# Minibinder mutations against a GlcG/HbpS family heme-binding protein

The target is a GlcG/HbpS family heme-binding protein from Pseudomonadota.

Target sequence: MMIEHEALYDLIAPYLDRQKAAAAPIAVAICDGHGDLLFFLRMPSVSLHSGVLAQNKAYTAARDRQATQAIGEWSRQSGRMLSYWSDPRFTGFAGGVPLWLQGQVVAAVGISGLSEAQDHELASEIISVLGTYLNR

Starting minibinder, 91 residues: SLVDELSPAQRKVLLVAYMSTAIWAVRIALKKNPDASEEEALKVGLDYLEKRMKAKGFSAESIEEAKRIFSEKYEKWKNKSHKELLKFFFQ

Predicted structure:
């Protein structure tokens, strides 16, 4: 499924406006179903680390086919470390959410800069909009 | 214009995103100024909605219709989640 970059900005811009107005800056990343980056924006006051983390959250959610919140919960509950996975980009910090269409992950969104719960909620909101847009 | 390049479904998704964010703009305005009237805070949301629609090339008629709908439905929408708003708009 092809995702056009102009559409990604159009869908993301209201959420960037919201975070700017709230003085709660973020980094946002969107990747395709393979984890390849399609869109990235880091608001200027957000740390460089948060920018990298947003990208890794999207990547992880796409490749592991689940929200990074669930991965973090699994790690804490099982006592297993994410370092057991062979991919150094994987993260269990909440804020990465995959988009499922017709039984396949076709994209993922990663958010950093807020609390883990808020990052996850915002990523989920963006995924809902993206899913509705793509399922036209 | 830019909006003319979008399908009807794509335009509706953008409008839902704009209205959802306009609700958040009202929430933020009330949080920042707790003594503000609801009418003053609602104006912040209406101004945001208009700004985004103008930038994307919606007609003045479409913008005024969207503002009217937002004003009429705000009380029902103000506490709805984004998923609930999508369901409501696409019924």
């Amino acid at each position: 499924m092809m995702i056009e970059h102009e559409a990604l900005y159009d869908l993301i811009a209201p959420y960037l406006d919201r975070q700017k107005a709230a003085a709660a800056p973020i980094a946002v990343a969107i990747c395709d179903g393979h984890g390849d980056l399609l869109f990235f924006l880091r608001m200027p006051s957000v740390s460089l680390h948060s920018g990298v983390l947003a990208q890794n959250k999207a990547y992880t959610a796409a490749r592991d086919r689940q929200a990074t919140q669930a991965i973090g919960e699994w790690s804490r509950q099982s006592g297993r470390m994410l370092s057991y996975w062979s991919d150094p980009r994987f993260t269990g910090f909440a804020g990465g959410v995959p988009l499922w269409l017709q039984g396949q992950v076709v994209a993922a969104v990663g958010i950093s800069g807020l609390s883990e719960a808020q990052d996850h909620e915002l990523a989920s909101e963006i995924i809902s909009v993206l899913g509705t847009y793509l399922n036209r | 214009s830019l909006v003319d390049e979008l399908s009807p479904a794509q335009r509706k998704v953008l409008l839902v995103a704009y209205m959802s964010t306009a609700i958040w703009a009202v929430r933020i305005a009330l949080k920042k100024n707790p003594d503000a009237s609801e009418e003053e805070a609602l104006k912040v949301g209406l101004d945001y909605l208009e700004k985004r629609m103008k930038a994307k090339g919606f007609s003045a008629e479409s913008i005024e219709e969207a503002k009217r709908i937002f004003s009429e439905k705000y009380e029902k929408w103000k506490n709805k989640s984004h998923k609930e708003l999508l369901k409501f708009f696409f019924q």

Every structure and binding outcome below was computed from predicted interfaces; nothing here has been measured in a lab.

## Helix 2, helix 4 and the first turns of helix 1

Trial 1 was Arg52Leu, with the starting design as the template. Arg52 sits on the binder's helix 2, where it formed a salt bridge with the target's Asp17. Versus the template, Arg52Leu was predicted to bind worse, so the template stayed as it was. The model didn't settle on a reliable pose, so there are no new contacts to read. The likely reason is charge: leucine has none to offer Asp17.

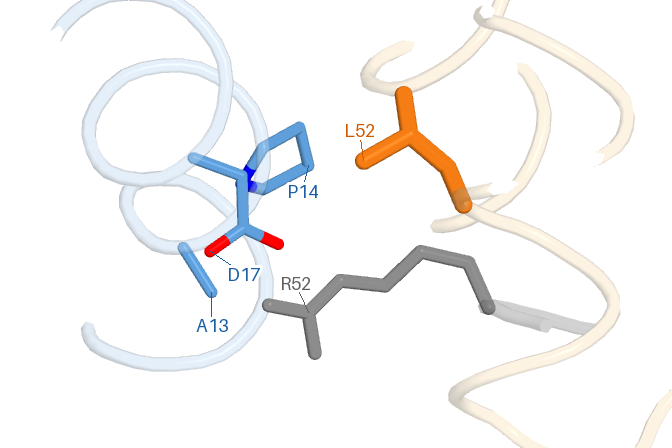
Arg52Leu near the target's Ala13, Pro14 and Asp17, with the old side chain in gray, the new one in orange and the target's residues in blue. Dashes in these pictures mark polar contacts in a single prediction; only those that persist from model to model count as bonds in the text.

Trial 2 was Phe90Tyr, near the end of the binder's helix 4. Phe90 packed against the target's Thr132. I modelled Phe90Tyr, and the predicted verdict was neutral: about the same as the template, which was kept. The pose was again too uncertain to show what the tyrosine touched. The two side chains differ only by a hydroxyl, which may be why little changed.

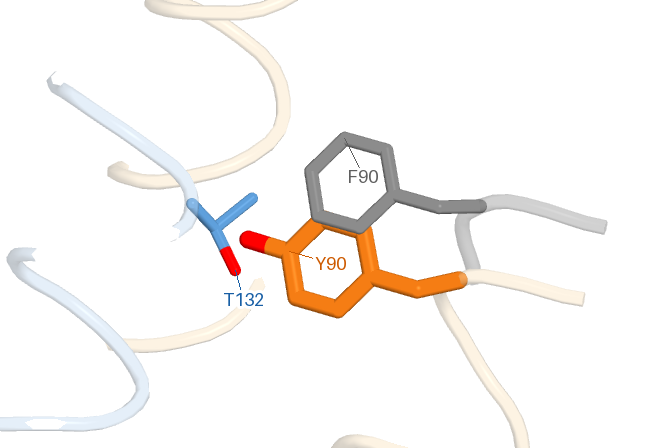
Phe90Tyr beside the target's Thr132.

Trial 3 was Trp24Gln, in the binder's helix 1. Trp24 lay against the target's Arg18. What Trp24Gln does to binding, by prediction, is leave it about as it was, and the template didn't change. That is surprising for the loss of such a large aromatic ring. With no dependable pose for the glutamine version, the contacts can't explain it.

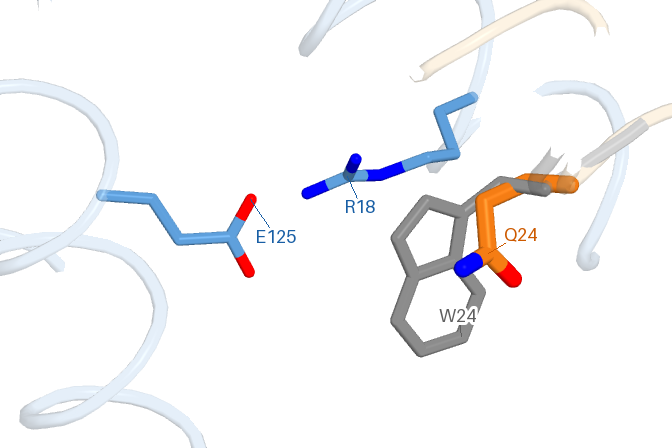
Trp24Gln with the target's Arg18 and Glu125.

Trial 4 was Gln10Glu, near the start of helix 1. The binder's Gln10 both hydrogen-bonded to and packed on the target's Tyr133. If you make Gln10Glu in this binder, predicted binding goes down, so the template was kept. No trustworthy pose came out. The two side chains are nearly the same size, so the added negative charge is the likely culprit.

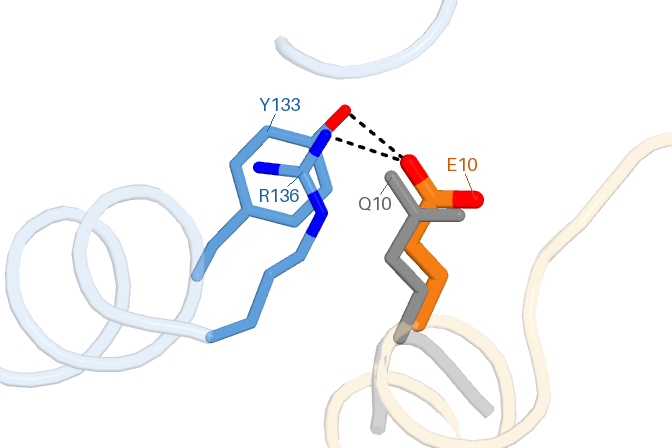
Gln10Glu near the target's Tyr133 and Arg136.

Trial 5 went back to helix 2 with Arg52Lys. The template still had Arg52 paired with the target's Asp17, and lysine keeps the positive charge. Versus the template, Arg52Lys was nonetheless predicted to bind worse, and it wasn't carried forward. The pose was unclear once more. Taken with the leucine result, this suggests that a positive charge alone isn't enough here; arginine's larger charged group may matter too.

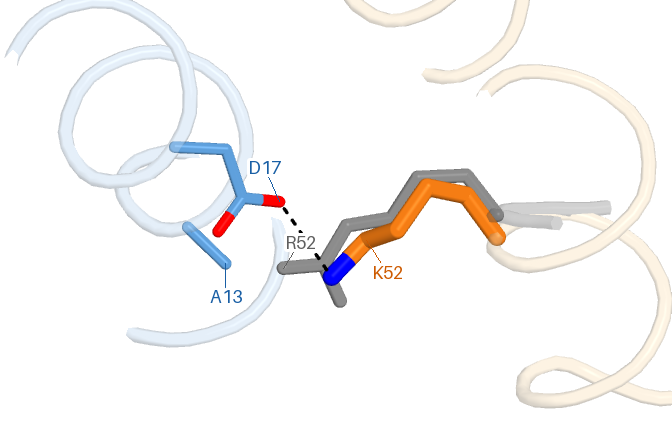
Arg52Lys near the target's Ala13 and Asp17.

## The middle of helix 1 and the edges around it

Trial 6 was Thr21Val, in the middle of helix 1. Thr21 packed on the target's Pro14 and Arg18. I modelled Thr21Val, and the predicted verdict was a large gain, so it became the new template. Val21 touched the same two residues. Elsewhere, the binder's Val13 now reached the target's Val129, Leu14 reached Leu11 and Ala17 reached Tyr15, while Gln10 lost its hydrogen bond to Tyr133 and Ile28 lost its contact with Ala21. Valine is about threonine's size but has no hydroxyl, so it probably suits the nonpolar surface of Pro14 better.

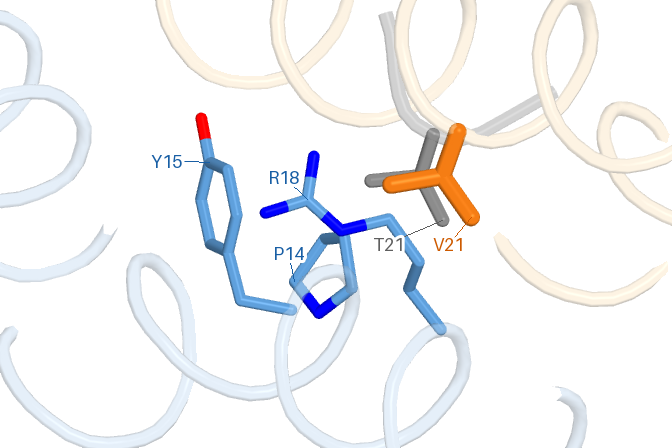
Thr21Val against the target's Pro14, Tyr15 and Arg18.

Trial 7 was Lys83Glu, on helix 4. Lys83 was at the margin of the interface, making only slight contact with the target's Ser128. What Lys83Glu does to binding, by prediction, is weaken it, and the template stayed put. Yet the model showed Glu83 hydrogen-bonded to Ser128, and Gln10 regained its hydrogen bond to Tyr133. Those contacts look like improvements, so they don't explain the result.

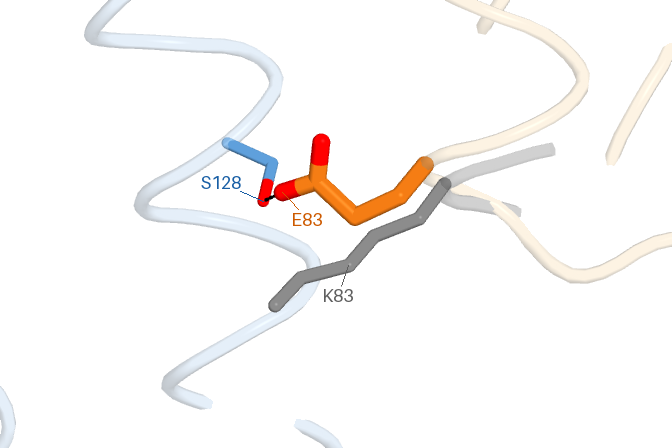
Lys83Glu beside the target's Ser128.

Trial 8 repeated Arg52Lys, this time on the template carrying Val21. Here Arg52 packed on the target's Ala13 as well as forming the salt bridge with Asp17. If you make Arg52Lys in this binder, predicted binding goes down by a wide margin, so arginine stayed. The lysine version gave no reliable pose. The same swap has now been unfavorable in two templates, which strengthens the inference that arginine's bulk counts along with its charge.

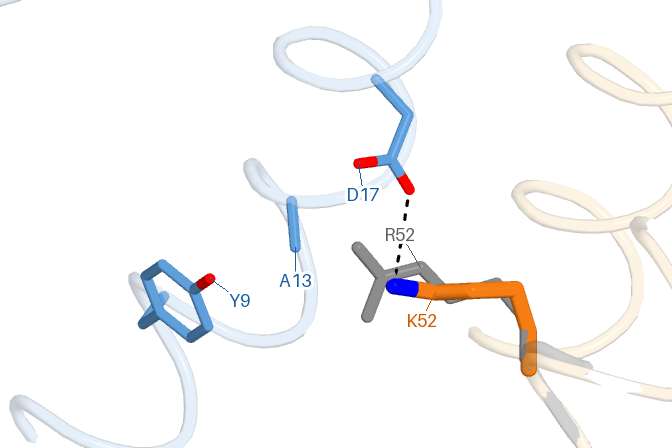
Arg52Lys, on the Val21 template, near the target's Tyr9, Ala13 and Asp17.

## Helix 1 at positions 25, 14 and 18

Trial 9 was Ala25Tyr, in helix 1. Ala25 had no steady contact with the target. Versus the template, Ala25Tyr was predicted to bind better, and it was carried forward. Tyr25 packed on the target's Ala21, although the binder's Ala17 lost its contact with Pro14. The likely reason is size: tyrosine reaches a nonpolar neighbor that alanine was too small to touch.

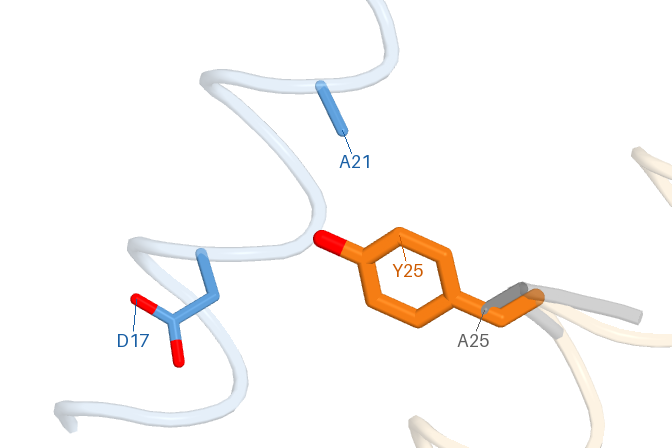
Ala25Tyr near the target's Asp17 and Ala21.

Trial 10 was Leu14Glu, also in helix 1. Leu14 packed on the target's Asp10 and Leu11. I modelled Leu14Glu, and the predicted verdict was a large loss, so leucine stayed in the template. The model found no convincing pose. Glutamate would put a negative charge next to the acidic Asp10 and the greasy Leu11, and neither is a good partner for it.

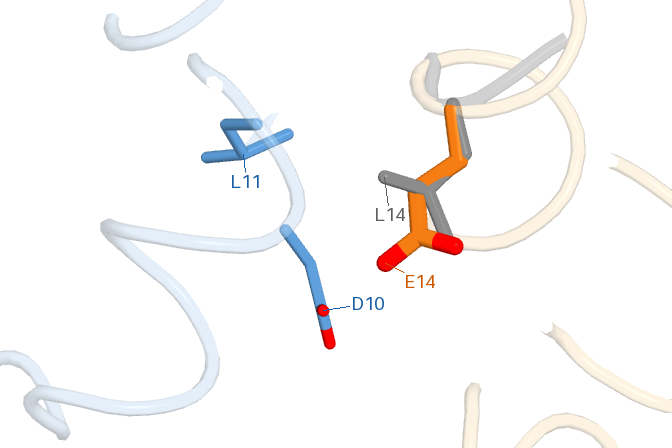
Leu14Glu near the target's Asp10 and Leu11.

Trial 11 was Tyr18His, one turn further along. Tyr18 packed on the target's Pro14. What Tyr18His does to binding, by prediction, is weaken it greatly, and the template was unchanged. His18 still packed on Pro14, so the listed contacts don't account for the drop. Histidine's ring is smaller and more polar than tyrosine's, which may make it a poorer match for proline.

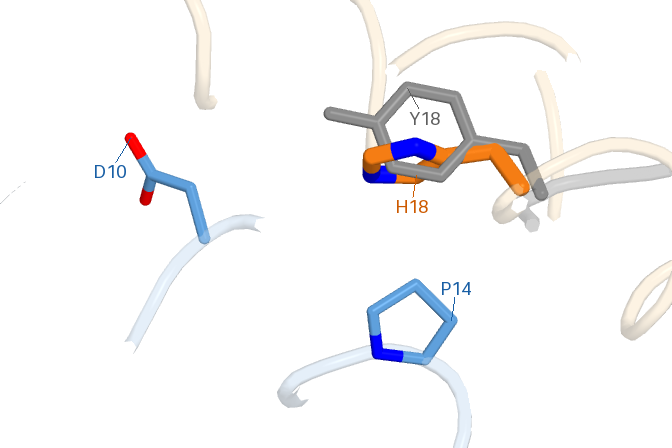
Tyr18His near the target's Asp10 and Pro14.

Trial 12 was Tyr25Arg, at the position changed in trial 9. Tyr25 was packing on the target's Ala21. If you make Tyr25Arg in this binder, predicted binding goes down sharply, so Tyr25 was kept. Arg25 still touched Ala21, and the binder's Ala17 and Ile28 picked up contacts with Pro14 and Ala21. In exchange, Leu14 lost Leu11 and Trp24 lost Ala21. Arginine is long enough to reach, so the likely problem is its charge against a small nonpolar residue.

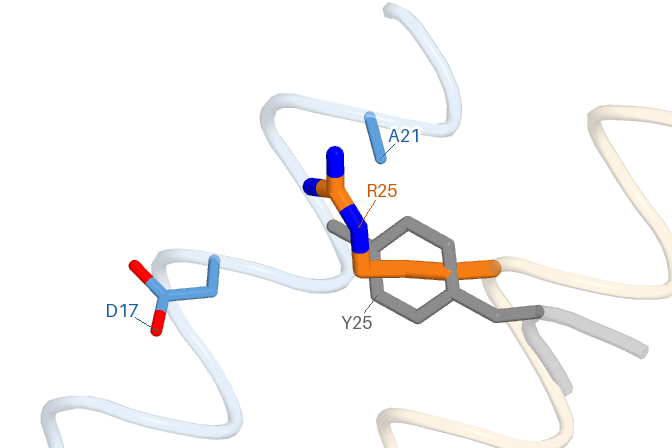
Tyr25Arg near the target's Asp17 and Ala21.

## The loop at position 56 and the end of helix 4

Trial 13 was Lys56Met, in a loop of the binder. Lys56 packed on the target's Asp10 and formed a salt bridge with it. Versus the template, Lys56Met was predicted to bind far worse, and lysine stayed. Met56 still packed on Asp10 but without the salt bridge, and Gln10 gained a contact with Arg136. The lost charge pairing is a natural suspect, though one substitution can't prove it.

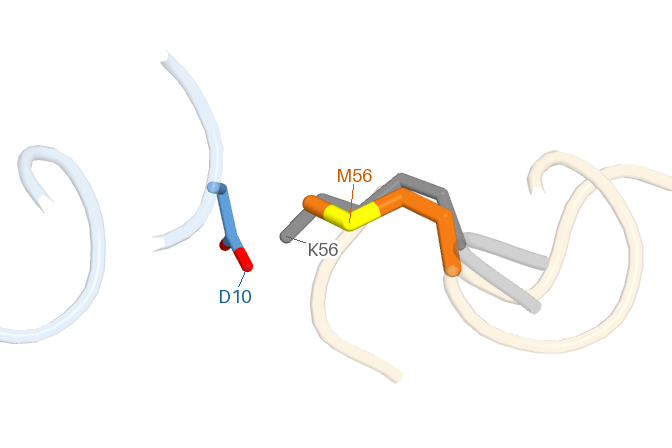
Lys56Met beside the target's Asp10.

Trial 14 tried Phe90Tyr again, now on the template with Val21 and Tyr25. Phe90 packed on both Thr132 and Arg136 of the target. I modelled Phe90Tyr, and the predicted verdict was a large loss, so phenylalanine stayed. Tyr90 kept Thr132 but lost Arg136, while Gln10 regained its hydrogen bond to Tyr133. The added hydroxyl found no recorded partner, which may be part of the cost. The same mutation was neutral in the starting design, so its effect seems to depend on the template.

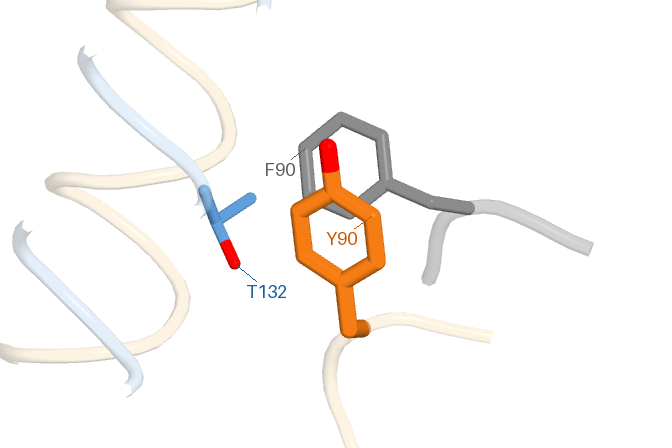
Phe90Tyr beside the target's Thr132, with the old binder laid onto the new pose.

Trial 15 was Lys56Pro, at the same loop position as trial 13. The template still had Lys56 packed on and salt-bridged to the target's Asp10. What Lys56Pro does to binding, by prediction, is strengthen it, and it became the template. Pro56 packed on Asp10 without a salt bridge, just as methionine had, so losing that bridge can't by itself explain trial 13. The binder's Leu2 now packed on Ala7 and Asp10, and Leu14 moved its contact from Asp10 to Tyr133. The added packing by Leu2 may be what helped.

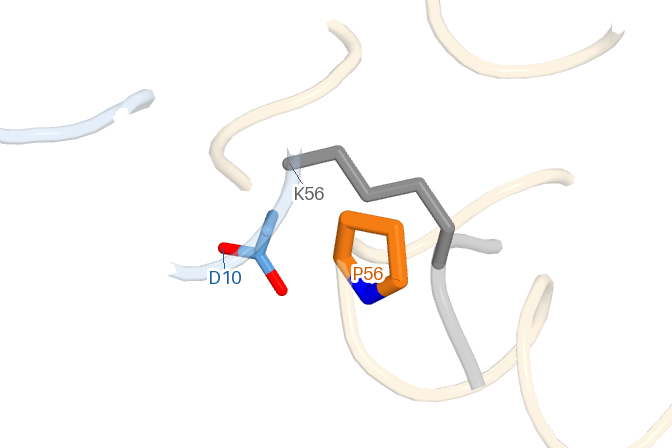
Lys56Pro beside the target's Asp10.

## Helix 1 at positions 20 and 25

Trial 16 was Ser20His, in helix 1. Ser20 made no steady contact with the target. If you make Ser20His in this binder, predicted binding goes up, so it was carried forward. His20 hydrogen-bonded to the target's Tyr15 and packed on Tyr15 and Glu125. Phe90 also gained packing on Ser128 and a hydrogen bond from its backbone to Thr132. Histidine is larger than serine and has a polar aromatic ring, which probably suits a tyrosine neighbor.

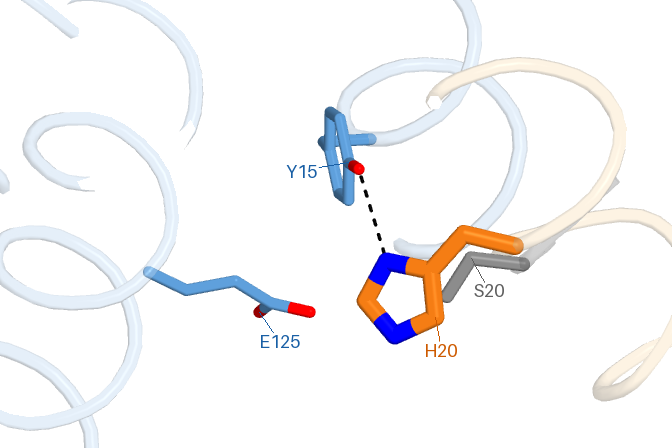
Ser20His near the target's Tyr15 and Glu125.

Trial 17 was Tyr25Phe. Tyr25 packed on the target's Ala21. Versus the template, Tyr25Phe was predicted to bind about equally well, so the template kept its tyrosine. Phe25 packed on Ala21 too. The aromatic ring probably does the work here, with the hydroxyl adding little.

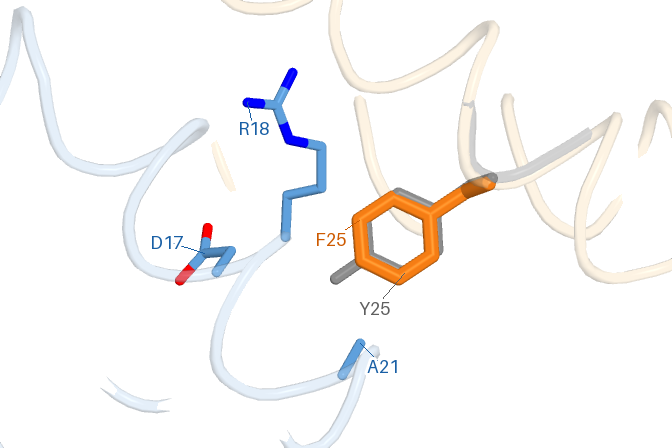
Tyr25Phe near the target's Asp17, Arg18 and Ala21.

The best design overall is therefore the template from trial 16, with Thr21Val, Ala25Tyr, Lys56Pro and Ser20His. It is predicted to bind far better than the starting design, with a confident modelled interface.

Final minibinder: SLVDELSPAQRKVLLVAYMHVAIWYVRIALKKNPDASEEEALKVGLDYLEKRMKAPGFSAESIEEAKRIFSEKYEKWKNKSHKELLKFFFQ

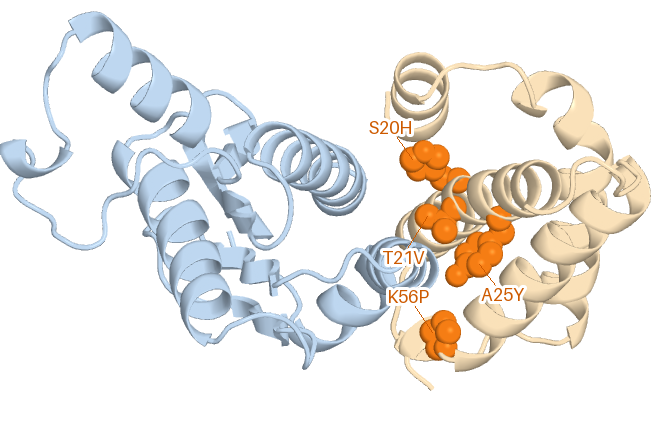
The whole final complex, with the target in pale blue, the binder in pale orange and the side chains that differ from the start as orange spheres.

## What this target wants from a binder

The predictions favor a helix 1 that is mostly nonpolar and aromatic where it meets the target's Leu11, Pro14 and Ala21. That means valine at 21, leucine rather than glutamate at 14, tyrosine rather than histidine at 18, and tyrosine or phenylalanine at 25, where alanine and arginine both fared worse. At 20, histidine is favored over serine, with the target's Tyr15 as its partner. At 10, neutral glutamine is favored over glutamate.

On helix 2, keep arginine at 52 to face the target's Asp17; neither leucine nor lysine replaced it. In the loop, proline is favored at 56 over lysine, and lysine over methionine, for reasons the contacts only partly show. On helix 4, phenylalanine is the safer choice at 90, since tyrosine ranged from neutral to much worse, and lysine is favored over glutamate at 83.

The main thing to avoid is a new charge on the helix 1 face: each one tried, at 10, 14 and 25, was predicted to hurt. Position 24 remains open, because glutamine matched tryptophan in the starting design and wasn't tried again later. The binder's Val13, Tyr48 and Leu86 also touch the target in the final model, but they were never varied, so their importance is untested.